# Reading a Protein Interface: A Minibinder on an SMP-30/Gluconolactonase-like Domain

The target is an SMP-30/Gluconolactonase/LRE-like region domain-containing protein from Actinomycetota, and the binder is a minibinder of 64 residues. The structures and the shifts in binding described here were all computed by a model that judges predicted interfaces; none was measured in a laboratory.

Target sequence: MSSPNGIGLSPDGETLYWAESFTGRVHQATITGEGEVIRKSMRDPASCLAGLSGLQYLDSLAVDGDGNVCVATLINGGITVISKTGEILEHIATGDPITTNICFGGPDFQTAYITLSGRGKLVSMKWPYKGLRLNFL

Starting design: GKTYRLTIQFGEVKVVLYLPAEDIIEKFGVEEDEIIEVLEEELKKAKAKYPDFNIKFEIEEIEN

Folding the sequences together gives this model.
């Protein structure tokens, strides 16, 4: 069974996103009530936001300020950007088939930091969408 | 069901994935006897996409 990887929250904190690694499905669910969590199977087709084709292995994800789900993948590599409505907006090639993680930081959270595990590097790029500050109060 | 061990060498880095047959069948819409062929086809695409990683792979059916 493919295990889930990557989990994130929408900018308003009301939507939870998670990824199925091998099947390439990214899911969403509305967080109901204070402190409540979804009780569905993590593979329920009703929660599927988008399915990525081809052989790849979805790893970590981050959500940007526009609510895009930004997924790092193994085998296919790179970062796939999925809109909050499930559209594949773009695929950012990193040149590394073992692209494992992404997060946002820097001024206005407009810098994406991406781990390239095939090359053993941490790289950065100017993010073309709104960044997202994660609140750790 | 059966499990397939996919071993992929990306230059000096090795990745090992354990893939249930049912997940492969569901994802690619194939029969069980087509699993190795579809995985090989997809891995050849990755090998072509990243030539400087000299990707090598092995696919094994694992006894339960």
């Amino acid at each position: 069974m493919s295990s889930p990887n990557g989990i994130g929250l929408s900018p308003d904190g009301e939507t939870l996103y998670w990824a199925e690694s091998f099947t390439g499905r990214v899911h969403q669910a509305t967080i109901t009530g204070e402190g409540e969590v979804i009780r569905k199977s993590m593979r329920d087709p009703a929660s599927c936001l988008a399915g990525l084709s081809g052989l790849q292995y979805l790893d970590s994800l981050a959500v940007d300020g526009d609510g895009n789900v930004c997924v790092a993948t193994l085998i296919n590599g790179g970062i796939t950007v999925i809109s909050k409505t499930g559209e594949i907006l773009e695929h950012i090639a990193t040149g590394d088939p073992i692209t494992t993680n992404i997060c946002f930081g820097g001024p206005d959270f407009q810098t994406a930091y991406i781990t390239l595990s095939g090359r053993g590097k941490l790289v950065s790029m100017k993010w073309p969408y709104k960044g997202l500050r994660l609140n750790f109060l | 069901g059966k499990t397939y061990r996919l071993t992929i060498q990306f230059g000096e880095v090795k990745v090992v994935l354990y893939l249930p047959a049912e997940d492969i069948i569901e994802k690619f819409g194939v029969e069980e006897d087509e699993i190795i062929e579809v995985l090989e086809e997809e891995l050849k695409k990755a090998k072509a996409k990243y030539p400087d990683f000299n990707i090598k792979f092995e696919i094994e059916e694992i006894e339960n």

## The starting interface

The starting design met the target through two strands, two helices and the loop after the second helix. On strand 1, the binder's Ile8 and Phe10 lay against the target's Ile75, with Phe10 also reaching Pro97 and Ile98. On strand 2, Val13 touched Ile98, Leu17 covered Tyr57 and Leu19 met Phe22.

Helix 1 supplied charge. Asp23 and Glu26 formed salt bridges with the target's Arg43, Glu26 also paired with Arg25, and Lys27 hydrogen-bonded to the backbone of Thr23, Leu52 and Gly54. On helix 2, Glu42 and Leu43 met Leu55, while Lys49 hydrogen-bonded to Asn76. In the loop beyond, Tyr50 and Phe53 lay over the target's Asp96 and Pro97, and Asp52 paired with Arg119.

Each trial below is compared with the incumbent, the best design up to that point.

## The loop after helix 2, and strand 2

Trial 1 made the substitution Phe53 to Trp in the binder's loop. The modeled complex suggests that this change, versus the starting design, tightens binding to the target. Phe53 had packed against the target's Asp96, Pro97, Gly118 and Arg119. Trp53 kept all four contacts and added a side-chain hydrogen bond to the backbone of Gly95. A plausible reason is that tryptophan offers a larger aromatic surface together with a polar N–H group. Trp53 was carried forward.

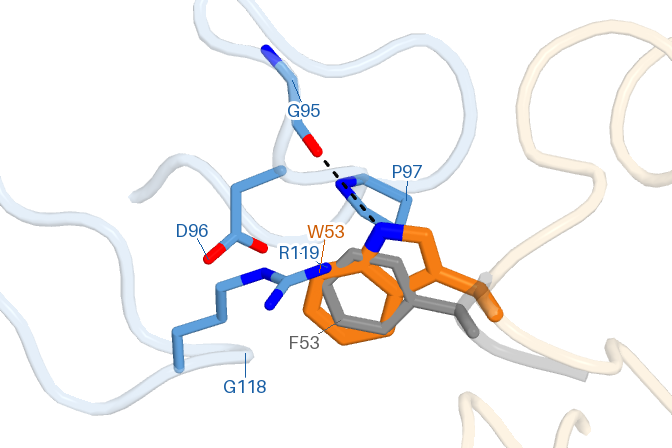
Phe53 (gray) to Trp (orange) on the binder, with the target's Gly95, Asp96, Pro97, Gly118 and Arg119 in blue. These views use one predicted model apiece and draw its polar contacts as dashes; the text counts only contacts that most of the models share.

Trial 2 made the substitution Leu17 to Pro on strand 2. With the incumbent as the baseline, it was predicted to lower affinity for the target. Pro17 still packed against the target's Tyr57, as Leu17 had, but contacts were lost elsewhere: Ile8 no longer met Ile75, and Tyr50 no longer packed on Asn76 or Asp96. Proline is rigid and poorly suited to strands, so the harm probably came through the binder's own framework. The incumbent kept Leu17.

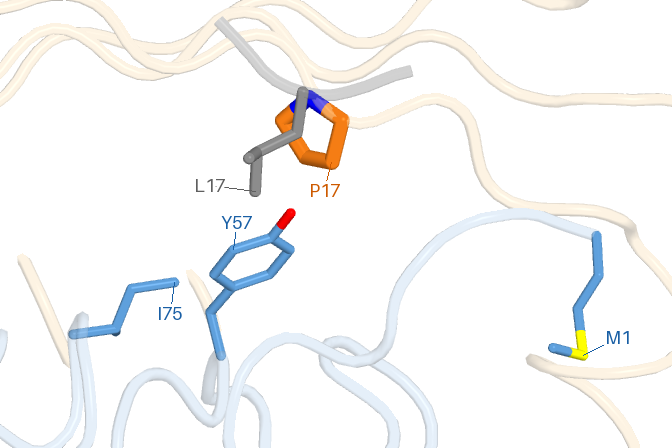
Leu17 to Pro on the binder, with the target's Met1, Tyr57 and Ile75.

## Strand 3 and the face of helix 2

Trial 3 made the substitution Glu61 to Leu on strand 3. As a result, affinity was predicted to hold. Neither Glu61 nor Leu61 made a lasting contact with the target, which fits the lack of any clear change. The incumbent was retained.

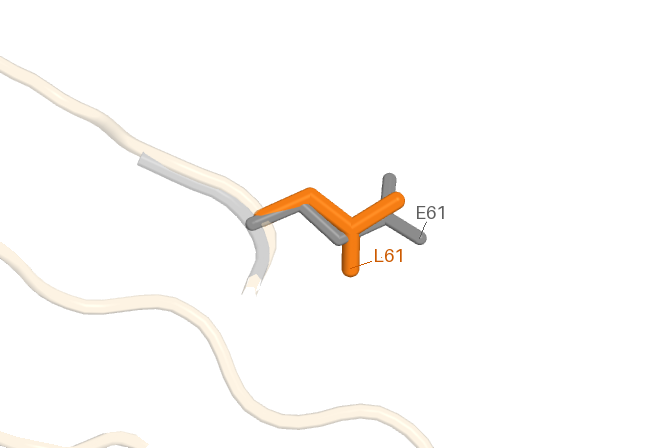
Glu61 to Leu on the binder, where no target residue is close enough to be drawn.

Trial 4 made the substitution Lys45 to Leu on helix 2. The modeled complex suggests that this swap, versus the incumbent, does not change binding to the target. Position 45 had no stable contact before or after, so exchanging a charged side chain for a hydrophobic one had little at the interface to act upon. Lys45 stayed.

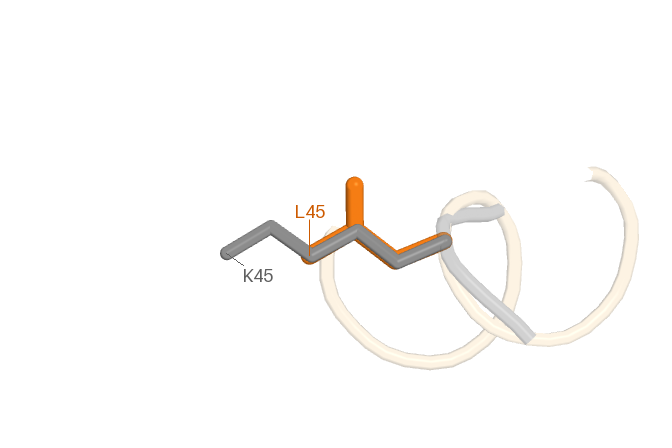
Lys45 to Leu on the binder, where no target residue is close enough to be drawn.

## Strand 2, helix 2 and position 50

Trial 5 combined three substitutions: Val15 to Phe on strand 2, Leu43 to Phe on helix 2 and Tyr50 to Phe in the loop. With the incumbent as the baseline, the set was predicted to lower affinity. Phe15 kept Val15's contact with the target's Leu74 and added one with Tyr57, while Phe43 still packed on Leu55. Phe50 kept the contacts with Asn76, Gly95, Asp96 and Pro97 but lost Tyr50's hydrogen bond to the backbone of Asn76. That was the one visible loss, and the contacts do not show whether it caused the decline. None of the three was kept.

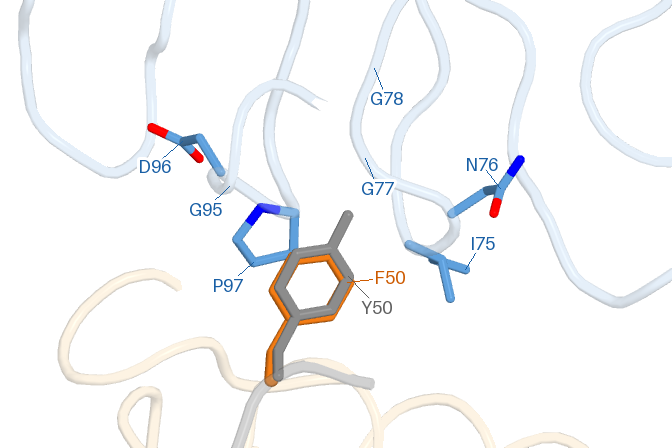
Tyr50 to Phe on the binder, with the target's Ile75, Asn76, Gly77, Gly78, Gly95, Asp96 and Pro97.

Trial 6 combined Leu19 to Gln on strand 2, Leu43 to Met on helix 2 and Tyr50 to Arg in the loop. As a result, affinity was predicted to decrease by a large margin. In the incumbent, Leu19 packed on the target's Phe22, Leu43 on Leu55, and Tyr50 on the surface from Asn76 to Pro97. The model could not place the variant reliably, so its new contacts cannot be read. Putting polar or charged groups at two packing positions may have contributed, but the trial does not separate the three changes. The incumbent stood.

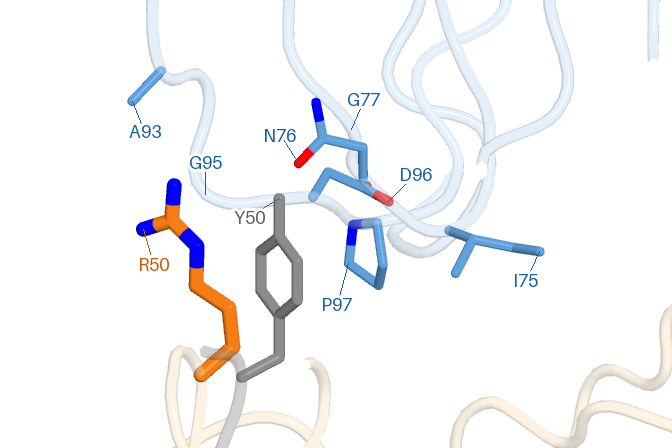
Tyr50 to Arg on the binder, laid onto the earlier design's pose, with the target's Ile75, Asn76, Gly77, Ala93, Gly95, Asp96 and Pro97.

## Strand 1

Trial 7 made the substitution Phe10 to Tyr. The modeled complex suggests that this change, versus the incumbent, loosens binding to the target. Phe10 had packed on the target's Ile75, Pro97 and Ile98; Tyr10 kept the last two but lost Ile75. The added hydroxyl is polar, and probably sits less comfortably in this hydrophobic setting. Phe10 was retained.

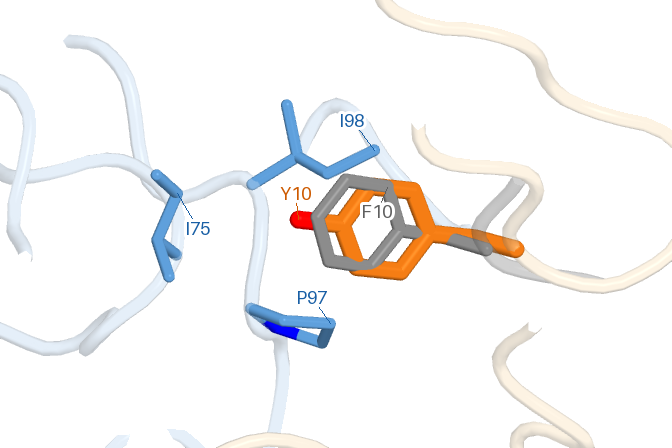
Phe10 to Tyr on the binder, with the target's Ile75, Pro97 and Ile98.

Trial 8 made the substitution Gln9 to Phe, next door on the same strand. With the incumbent as the baseline, it was predicted to keep affinity unchanged. Neither side chain made a steady contact with the target. Elsewhere, the binder's Asp23 gained a hydrogen bond to the backbone of the target's Ser2, with no discernible benefit. Gln9 stayed.

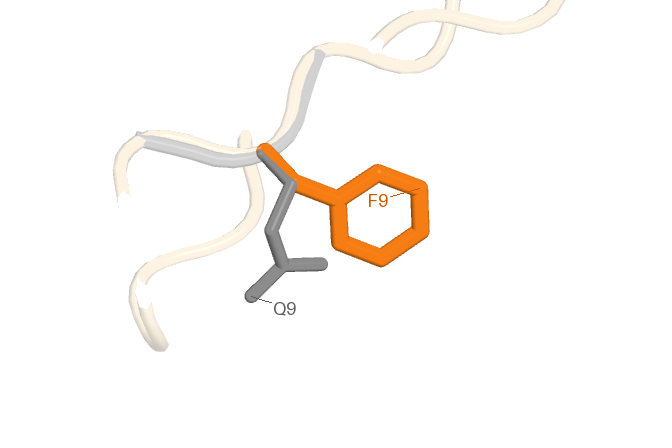
Gln9 to Phe on the binder, where no target residue is close enough to be drawn.

## The turn after strand 1, helix 2 and the loop

Trial 9 combined Gly11 to Asp in the turn, Ala46 to Thr on helix 2 and Tyr50 to Phe in the loop. As a result, affinity was predicted to increase. Gly11 had made no steady contact, whereas Asp11 formed a salt bridge with the target's Arg119. Thr46 packed on Ile75, which Ala46 had only grazed. Phe50 kept Tyr50's packing but gave up its hydrogen bond to the backbone of Asn76. Around them, Leu6 gained contact with Leu55, Val13 with Gly118 and Val15 with Ile98. The new pairing of opposite charges is a plausible contributor, though the trial cannot apportion credit. All three substitutions joined Trp53 in the incumbent.

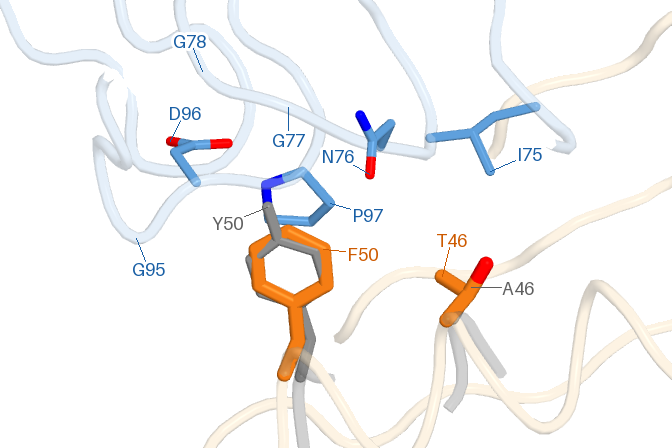
Tyr50 to Phe and Ala46 to Thr on the binder, with the target's Ile75, Asn76, Gly77, Gly78, Gly95, Asp96 and Pro97.

Trial 10 made the substitution Asp52 to Glu in the loop. The modeled complex suggests that this change, versus the incumbent, does not alter binding to the target. Asp52 by now made only marginal contact with Arg119, and Glu52 did little more, brushing Gly95 and Arg119. The negative charge was preserved, so a small effect is unsurprising. Asp52 stayed.

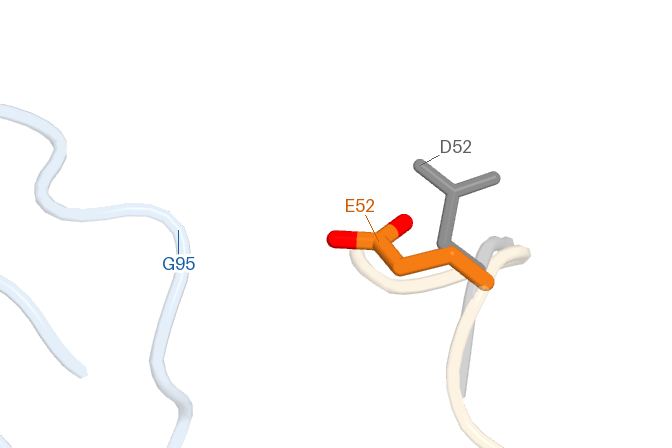
Asp52 to Glu on the binder, with the target's Gly95.

Trial 11 made the substitution Phe50 to Tyr, restoring the original residue. With the incumbent as the baseline, it was predicted to keep affinity level. Tyr50 recovered the hydrogen bond to the backbone of the target's Asn76 and packed on the same four residues as Phe50. The shared aromatic ring therefore seems to matter more than the hydroxyl. It also suggests that the gain in trial 9 came mainly from Asp11, Thr46 or both. Phe50 remained.

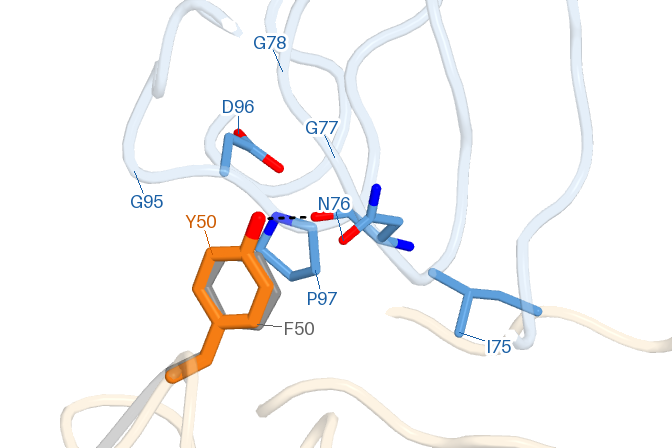
Phe50 to Tyr on the binder, with the target's Ile75, Asn76, Gly77, Gly78, Gly95, Asp96 and Pro97.

## The hydrophobic contacts of the strands and helix 1

Trial 12 combined Ile8 to Lys on strand 1, Val13 to Ala on strand 2 and Phe50 to Leu in the loop. As a result, affinity was predicted to decrease sharply. Lys8 still lay against the target's Ile75, but Ala13 only skimmed Ile98 and Gly118, and Leu50 kept just Pro97 of Phe50's four contacts. Leu6 also lost Leu55, and Lys49 lost its hydrogen bonds to Asn76. A new hydrogen bond from the backbone of Asp52 to Arg119 did not compensate. Smaller side chains at 13 and 50 probably covered less of the target, but the individual effects remain unresolved. The incumbent was unchanged.

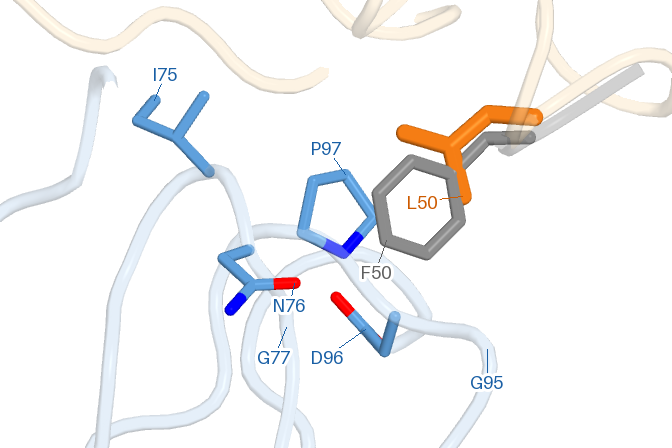
Phe50 to Leu on the binder, with the target's Ile75, Asn76, Gly77, Gly95, Asp96 and Pro97.

Trial 13 made the substitution Leu19 to Phe on strand 2. The modeled complex suggests that this change, versus the incumbent, loosens binding to the target. Phe19 kept Leu19's contact with the target's Phe22 and added Leu55. Leu17, Pro20 and Lys27 also gained contacts, with Ile75, Phe22 and Gly54 respectively. Against this, Leu6 lost Leu55, Phe10 lost Ile75 and Ile24 lost Phe22. The bulkier ring may have disturbed neighboring packing. Leu19 was retained.

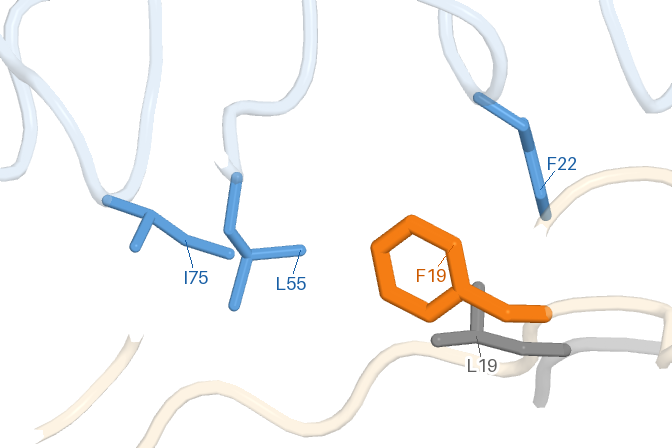
Leu19 to Phe on the binder, with the target's Phe22, Leu55 and Ile75.

Trial 14 combined Phe10 to Met on strand 1, Ile24 to Phe on helix 1 and Leu39 to Gln on helix 2. With the incumbent as the baseline, the set was predicted to lower affinity greatly. Phe10 had packed on the target's Ile75, Pro97 and Ile98, and Ile24 on Phe22, while Leu39 made only slight contact with Leu55. The variant's placement was too uncertain to reveal what replaced these contacts. Losing the aromatic ring at position 10 may have hurt, but the other changes could have done so too. The incumbent stayed in place.

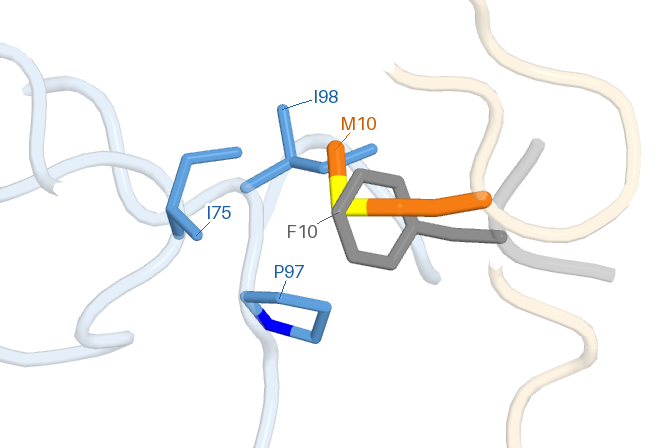
Phe10 to Met on the binder, with the target's Ile75, Pro97 and Ile98.

## The polar and charged positions

Trial 15 made the substitution Asp52 to Asn in the loop. As a result, affinity was predicted to hold. Both side chains touched the target's Arg119 only marginally. Removing the charge cost nothing discernible, perhaps because Asp11 already paired with that arginine. Asp52 stayed.

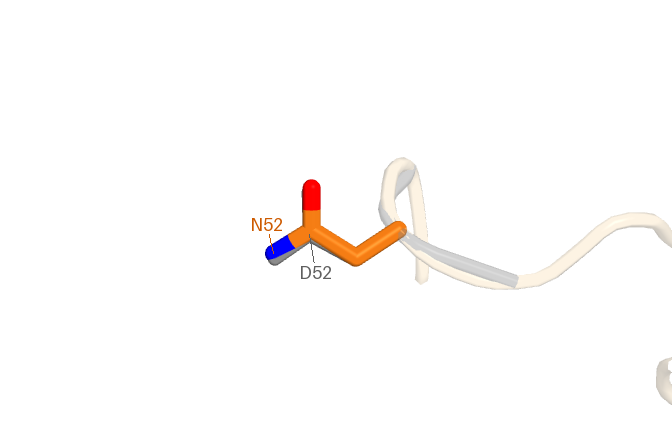
Asp52 to Asn on the binder, where no target residue is close enough to be drawn.

Trial 16 combined Ile8 to Leu on strand 1, Asp11 to Glu in the turn and Glu42 to Lys on helix 2. The modeled complex suggests that the set, versus the incumbent, loosens binding to the target. Leu8 still packed on the target's Ile75, and Glu11 preserved the salt bridge with Arg119. Lys42 kept its packing on Leu55 but lost Glu42's hydrogen bond to that residue's backbone. Leu6 also lost Leu55 and Lys49 its hydrogen bond to His91, while Pro20 gained Met1. The lost bond at position 42 is a reasonable suspect, not an isolated cause. The incumbent was left as it was.

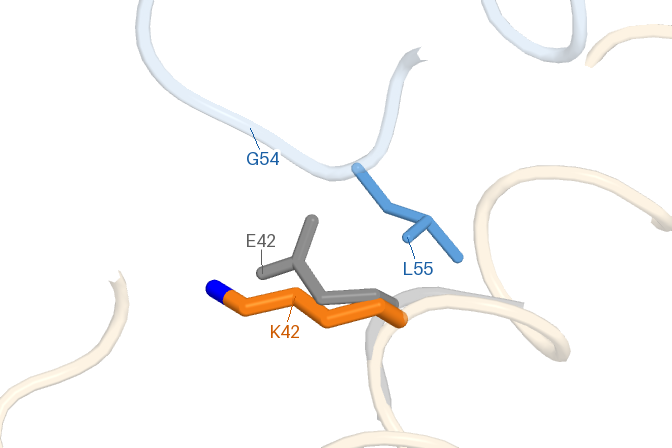
Glu42 to Lys on the binder, with the target's Gly54 and Leu55.

## The final design

The best design was the one reached in trial 9, carrying Asp11, Thr46, Phe50 and Trp53. Its predicted affinity was far better than that of the starting design.

Final design: GKTYRLTIQFDEVKVVLYLPAEDIIEKFGVEEDEIIEVLEEELKKTKAKFPDWNIKFEIEEIEN

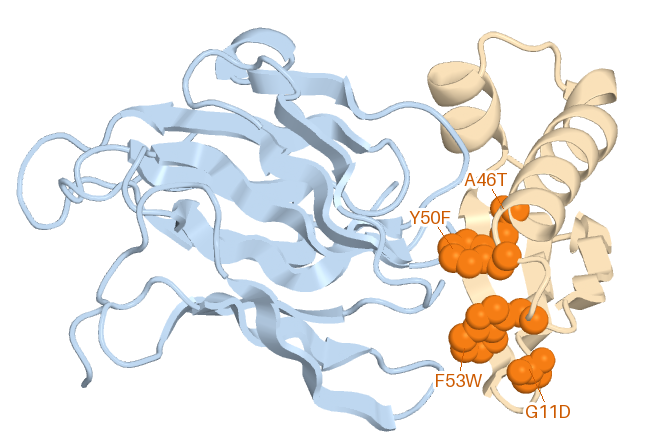
The whole final complex, with the target in pale blue, the binder in pale orange, and the side chains that differ from the start as orange spheres.

## What this target wants from a binder

The predictions favor a broad aromatic and hydrophobic surface with charges placed at its edges. Against the target's Gly95 to Pro97, position 53 favored Trp over Phe. Position 50 accepted Phe or Tyr equally; Arg and Leu appeared there only within sets that fared much worse.

On the strands, Phe10 and Leu19 look closely fitted: Tyr at 10 and Phe at 19 each weakened predicted binding on their own. Leu17 should not become proline. Ile8, Val13 and Leu43 are best kept hydrophobic, though their substitutes were tested only in combinations.

For charge, an acidic residue at 11 can reach Arg119, and Glu42 can hydrogen-bond to the backbone of Leu55; neither effect was isolated. Asp23, Glu26, Lys27 and Lys49 also make polar contacts, but were never varied. Positions 9, 45, 52 and 61 tolerated the changes tried, leaving them open to other design needs. The main things to avoid are polar groups in the hydrophobic patches, shrunken side chains at packing positions, and extra bulk where neighbors are already well packed.